# Redesigning a minibinder for a Coprobacillaceae phosphoesterase

Target, a phosphoesterase from Coprobacillaceae: MRILLISDTHMYNEKMDHILEHEKYDIVIHCGDISVDEDDPHLKKMLVVQGNHDQSFLPITIKKNIDGYHCLITHGQKFDVYRGYDKLSQYMDNNDLQICFHGHTHVPTYIHQNNEIFINPGSVMINRAEYGFGTYAIVEIHQKNINVEFHHADTFEIVDMKIINEGMKILEEFKKLLK

Starting minibinder: MSSSEDYTPEEKLEVLERFYNRAVEENDMDLADDLYEMFQDLMEDEDISEETKEKGEKLYEKFMEFVEEAEQ

This is the structural model for those sequences.
Amino acid sequence: MRILLISDTHMYNEKMDHILEHEKYDIVIHCGDISVDEDDPHLKKMLVVQGNHDQSFLPITIKKNIDGYHCLITHGQKFDVYRGYDKLSQYMDNNDLQICFHGHTHVPTYIHQNNEIFINPGSVMINRAEYGFGTYAIVEIHQKNINVEFHHADTFEIVDMKIINEGMKILEEFKKLLK
Amino acid sequence: MSSSEDYTPEEKLEVLERFYNRAVEENDMDLADDLYEMFQDLMEDEDISEETKEKGEKLYEKFMEFVEEAEQ
């Protein structure tokens, strides 16, 4: 299963369309803040959850089995991801979920903890990391093997995984602000 | 040695200003709403110096101007 994982596109539908035209995938997942109307044709092309700037016709969460993993799709705000993953992990434990795809922070993230996996593709618009560009992710799941690549939203090139280390610094800043 | 588990109030204000400036540049109301909450928590901190509080009040005024303009 090859997943195109995107989030927080806001008003940048042209960038999203260029990504959809460039990439190969089996499924598209959008983790919220898509900012479209109920009749928008993008909603037929992908799984989409409600973000902060979305209308209430979108679901808050989607649960889906993907190649033997019980997956959660959510934006993240309802689980207070700026303060870390404790609330989200508790929800996943209570519902036997193993992988979470989320957005909200505009920080590309890939975390393994307690047999749970958290993947945030970052924002297609622009990330809060210091690089000054947006990202999306390609997630491949095959027979319990998971491969995650982050791509530059404008050039489509693979981004060095050091972006995860920079993202963790930003997330730590958010947590310290909220203590 | 300067690494601490927690930010001081002055460090929080410096980080808040960086993120606020970025929220304005990106028109990121998501981040702006969350920064406002963090700002309120900072201004209620018992250990905040008068100097830091005055700087925080100036940043708050800029933030309210931004929010008011976006609502028009």

Every structure and binding effect described here was computed rather than measured.

## Round 1: E25D

Against the starting design, the E25D variant tied on predicted affinity. The swap shortened an acidic side chain in the binder's first helix, and neither version made steady contact with the target. With no interaction to gain or lose, the position seemed indifferent to the change. The starting design remained the current lead.

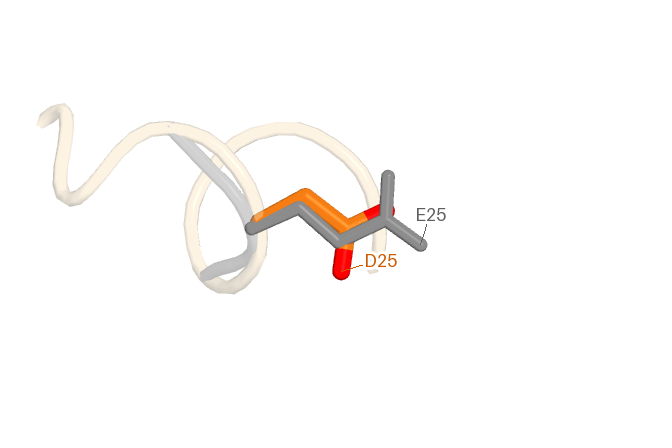
E25D, with the old binder laid onto the new pose and no target residue near enough to draw; close-ups show old side chains in gray, new ones in orange and target residues in blue. These views use one predicted model apiece and draw its polar contacts as dashes; a bond that most other predictions lack is treated as absent in the text.

## Round 2: R22Q, E26R, D30S

Together, R22Q, E26R and D30S were strongly favorable for predicted binding. In the binder's first helix, R22 had hydrogen-bonded to the backbone of target N127 and A129. Q22 gave up those bonds but still packed against target R128. One turn along, R26 kept the contact that E26 had made with target I126 and bonded to the backbone of N127, A129 and E130. Arginine's long reach and hydrogen-bond donors suit such an exposed loop.

In the second helix, binder D30 had rested against target H53, close to the like charge of target D33. The small, neutral S30 removed that pairing and hydrogen-bonded to target H53 and R128. Relief of repulsion and a better hold on the loop could both have helped, but their shares could not be separated. All three swaps were carried forward.

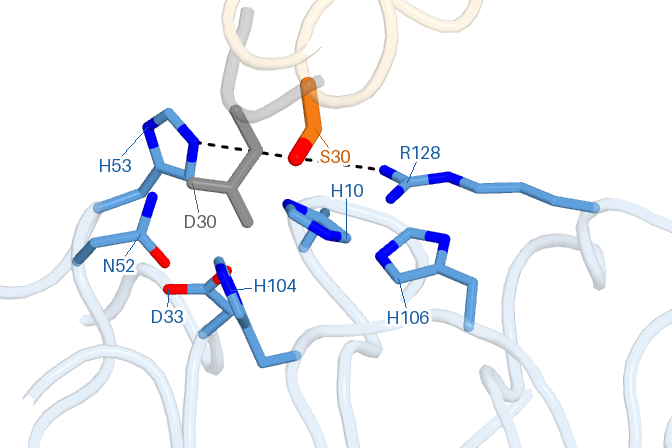
D30S beside target residues including D33, H53, H106 and R128.

## Round 3: D6E, R18Q, M38L

D6E, R18Q and M38L together sharply weakened predicted binding. Binder D6, in the N-terminal loop, had formed a salt bridge with target K179, and R18, in the first helix, had formed one with target E173. Neither replacement held a steady contact, even though E6 kept the negative charge. In the second helix, M38 had packed against target Y82, F174, L177 and L178, whereas the shorter, branched L38 reached only the leucines.

Smaller contacts came and went elsewhere, including a new bond from binder S30 to target H106. The lost salt bridges and reduced packing were both plausible causes of the drop, and the current lead was kept.

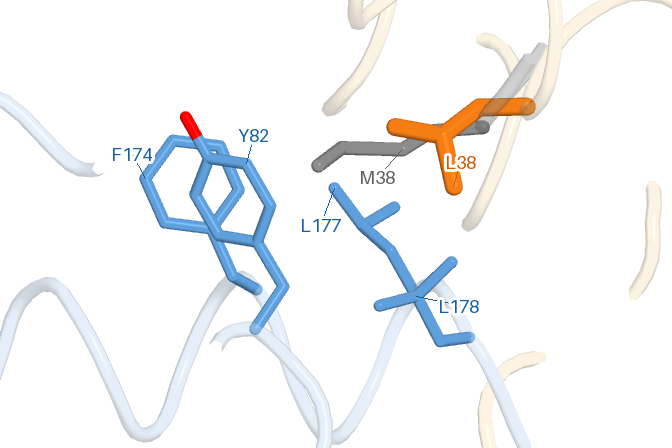
M38L with target Y82, F174, L177 and L178.

## Round 4: D33E, D41N

Against the current lead, the variant with D33E and D41N won on predicted affinity. Both positions lay in the binder's second helix. Binder D33 had only grazed target H53, while the longer E33 hydrogen-bonded to it. Binder D41 had made marginal contact with target R83, L177 and L178. N41 packed on L178 and bonded to the backbone of L177 and K179, where its amide offered a hydrogen-bond donor that aspartate lacks.

The unchanged binder E37 also gained a salt bridge with target R83 and packing on L178. The benefit may therefore have been spread along the helix. Both swaps entered the current lead.

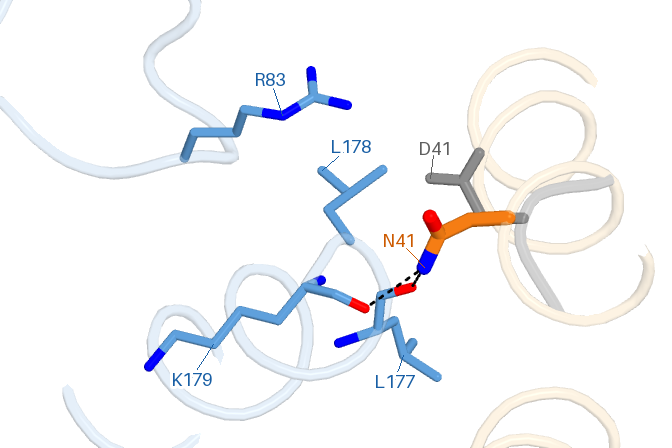
D41N with target R83, L177, L178 and K179.

## Round 5: D6H, Y7A, R18K

The combination of D6H, Y7A and R18K was predicted to be strongly unfavorable. In the binder's N-terminal loop, H6 lost the salt bridge to target K179. The ring of Y7 had lain across target E173, K176 and L177, but the small A7 touched only K176. K18 preserved the salt bridge to E173.

Backbone hydrogen bonds from binder E5 to target K176 and from binder N41 to target K179 also disappeared. The pattern suggested a looser grip on the target's C-terminal end, and none of the swaps was kept.

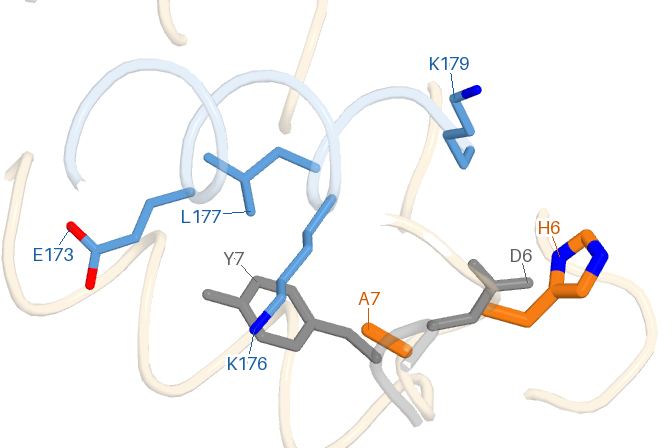
Y7A and D6H with target E173, K176, L177 and K179.

## Round 6: Y7R, F19N

Y7R with F19N greatly weakened predicted binding. The model gave no reliable pose, so the new side chains could not be assigned contacts. In the current lead, binder Y7 covered target E173, K176 and L177, while F19, in the first helix, packed on I170, E173 and F174.

Replacing both rings with charged or polar groups probably removed much of the nonpolar surface facing this target helix, though the blame could not be divided. The pair was discarded.

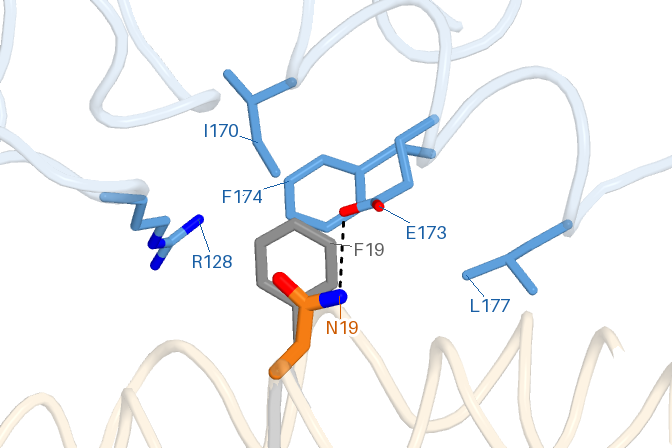
F19N with target R128, I170, E173, F174 and L177.

## Round 7: Y7W, F19M

The variant carrying Y7W and F19M lost to the current lead on predicted affinity. Binder W7 packed against the same target residues as the tyrosine had. M19 kept target E173 and F174 and picked up L177, but no longer reached I170.

These hydrophobic replacements cost less than the polar pair in round 6, consistent with a surface that favors nonpolar packing. A flexible methionine may have filled the space less well than phenylalanine, or the larger tryptophan may have fitted less comfortably. Y7 and F19 stayed.

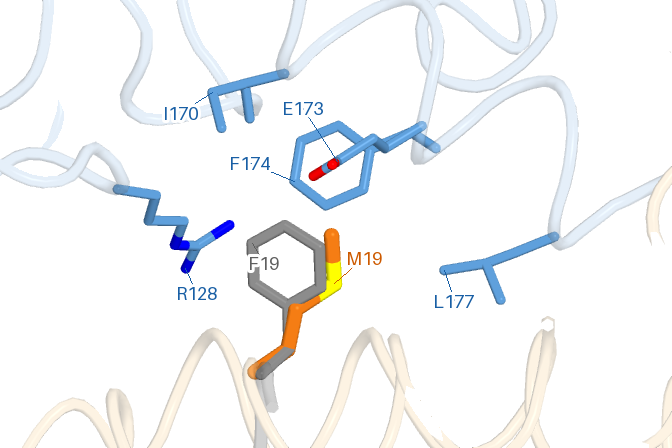
F19M with target R128, I170, E173, F174 and L177.

## Round 8: F63N

F63N was favorable for predicted binding. It replaced an aromatic ring with a small polar amide in the binder's third helix, where neither residue steadily touched the target. The only contact gained was between binder F19 and target L177.

A shift in how the binder's helices packed together might have repositioned F19. However, that contact had also appeared in round 3, so it did not explain the gain by itself. F63N joined the current lead.

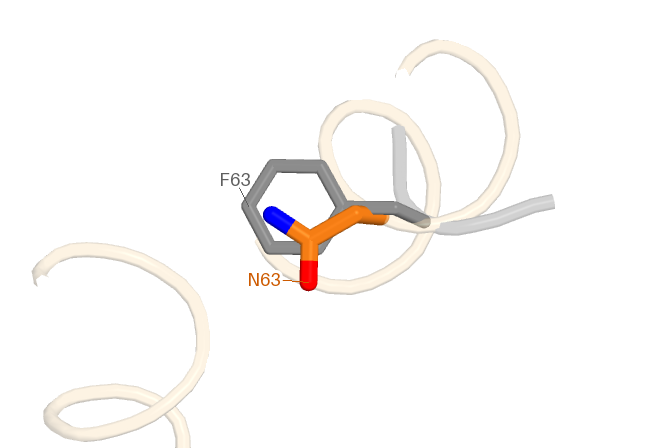
F63N, with no target residue close enough to be drawn.

## Round 9: Y7K, V15L, R18K

Y7K, V15L and R18K together weakened predicted binding. Binder K7 retained packing on target K176 but lost E173 and L177. In the first helix, the larger L15 added target E173 to the L177 contact made by valine, and K18 again kept the salt bridge to E173.

Elsewhere, binder D6 and K12 lost their bonds to target K179, and binder N41 lost its bond to the backbone of L177. As in round 5, removing the tyrosine coincided with a looser hold on the target's C-terminus. Both variants also carried R18K, so a cost from that swap could not be excluded. The current lead was unchanged.

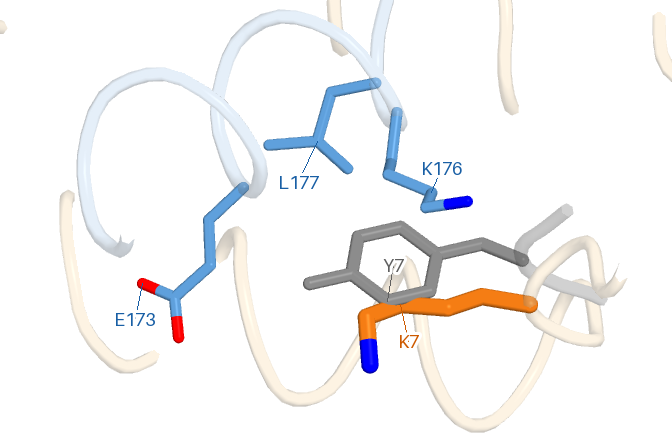
Y7K with target E173, K176 and L177.

## Round 10: R26L, D34Q

Against the current lead, the R26L and D34Q variant lost on predicted affinity. Binder L26 still packed on target I126, but its hydrocarbon side chain could not bond to the backbone of N127, A129 and E130. In the second helix, the neutral Q34 still packed on target Y82 but lost the hydrogen bond to it and the salt bridge with R128. Binder Q22 also slipped off R128.

Packing survived at both swapped positions while their polar bonds vanished, suggesting that these target loops needed more than surface coverage. Neither swap was kept.

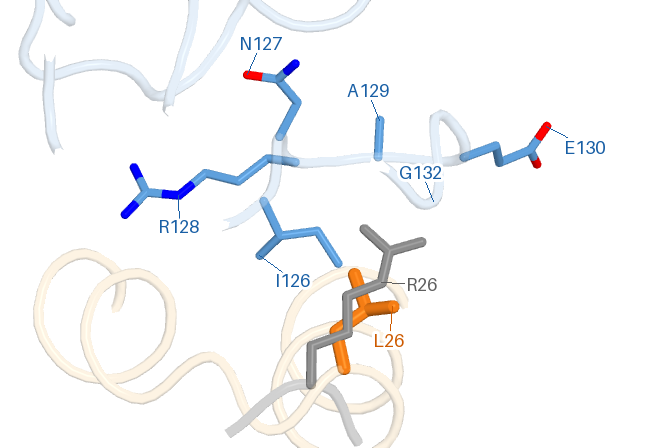
R26L beside the target loop containing I126, N127, R128, A129 and E130.

## Round 11: M64L

M64L had essentially no effect on predicted binding. It exchanged one hydrophobic side chain for another of similar size in the binder's third helix, and neither made steady target contact. The current lead kept M64.

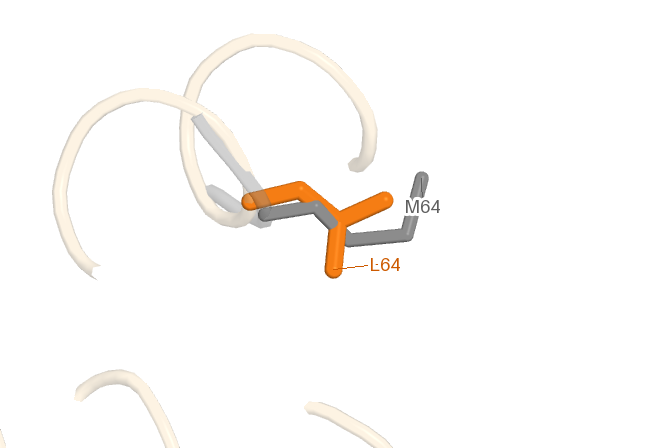
M64L, with no target residue near enough to show.

## Round 12: D28E

D28E left predicted binding about the same. In the loop between the binder's first two helices, the longer E28 preserved the salt bridge to target R128, added a hydrogen bond to H106 and packed on I126. Binder Q22 traded its packing on R128 for a bond to that residue's backbone.

The extra contacts brought no clear benefit, perhaps because a longer side chain costs more to hold in place. Either acid appeared to serve, and D28 was retained.

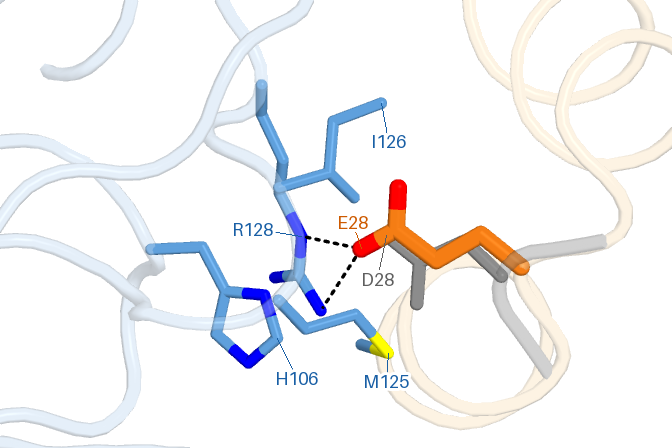
D28E with target H106, M125, I126 and R128.

## Round 13: K58E

The K58E variant tied with the current lead on predicted affinity. The swap reversed a charge in the binder's third helix, but neither side chain steadily contacted the target. Charge at this position seemed to matter little, and K58 stayed.

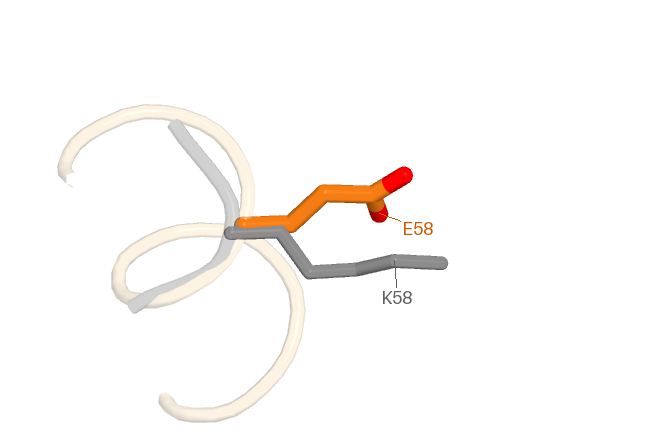
K58E, with no target residue within drawing range.

## Round 14: S2E, S4K, N41V

The set S2E, S4K and N41V was neutral for predicted binding. Binder positions 2 and 4, in the N-terminal loop, had no steady target contact before or after. V41 kept the packing on target L178 but lost the backbone hydrogen bonds to L177 and K179, while binder D28 gained packing on target I126.

The tie suggested that the N41 bonds were dispensable, or that nonpolar packing or the other swaps made up for them. It also cautioned against crediting those bonds with the gain in round 4. The current lead stood.

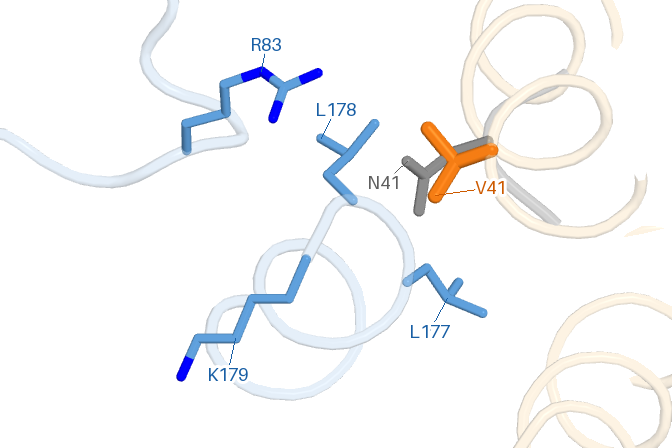
N41V with target R83, L177, L178 and K179.

## Round 15: S4K, E44N

S4K with E44N had no clear effect on predicted binding. Binder K4 gained a backbone hydrogen bond to target K176 as binder E5 lost its own, so the loop seemed merely to exchange one attachment for another. Position 44, in the second helix, made no steady target contact in either form. Neither swap was carried forward.

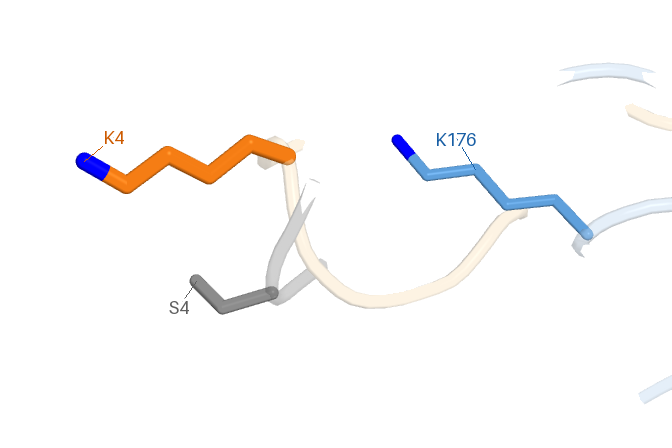
S4K near target K176, with the old binder laid onto the new pose.

## The final design

The best design came from round 8 and carried R22Q, E26R, D30S, D33E, D41N and F63N. It had a confidently modelled interface and far better predicted binding than the start.

Final sequence: MSSSEDYTPEEKLEVLERFYNQAVERNDMSLAEDLYEMFQNLMEDEDISEETKEKGEKLYEKNMEFVEEAEQ

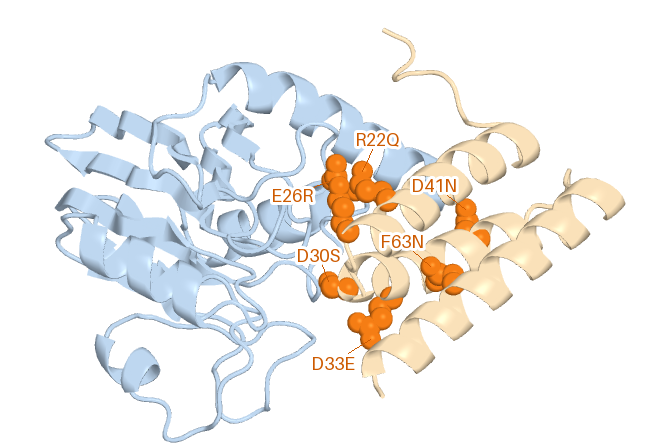
The final complex, with the target in pale blue, the binder in pale orange and side chains that differ from the start as orange spheres.

## What the target wants from a binder

The predictions favored nonpolar coverage of the target's C-terminal helix, especially I170, F174, L177 and L178. Binder Y7, F19 and M38 supplied it, supported by V15, L16 and L31. Salt bridges flanked this patch, from binder D6 to target K179, R18 to E173 and E37 to R83.

At the target's loops, the predictions favored well-placed polar groups. These were arginine at binder position 26 for the backbone of N127, A129 and E130, acids at 28 and 34 for R128, a small neutral serine at 30 and glutamate at 33 for H53. Position 41 appeared to accept asparagine or valine against target L178. Away from the interface, asparagine was preferred to phenylalanine at 63, for unclear reasons.

The changes to avoid, though all inferred from combined swaps, were replacing binder Y7 or F19, trimming the reach of M38, breaking the salt bridges at 6 and 18, stripping the polar bonds from 26 and 34, and placing an acid at 30 beside the target's D33.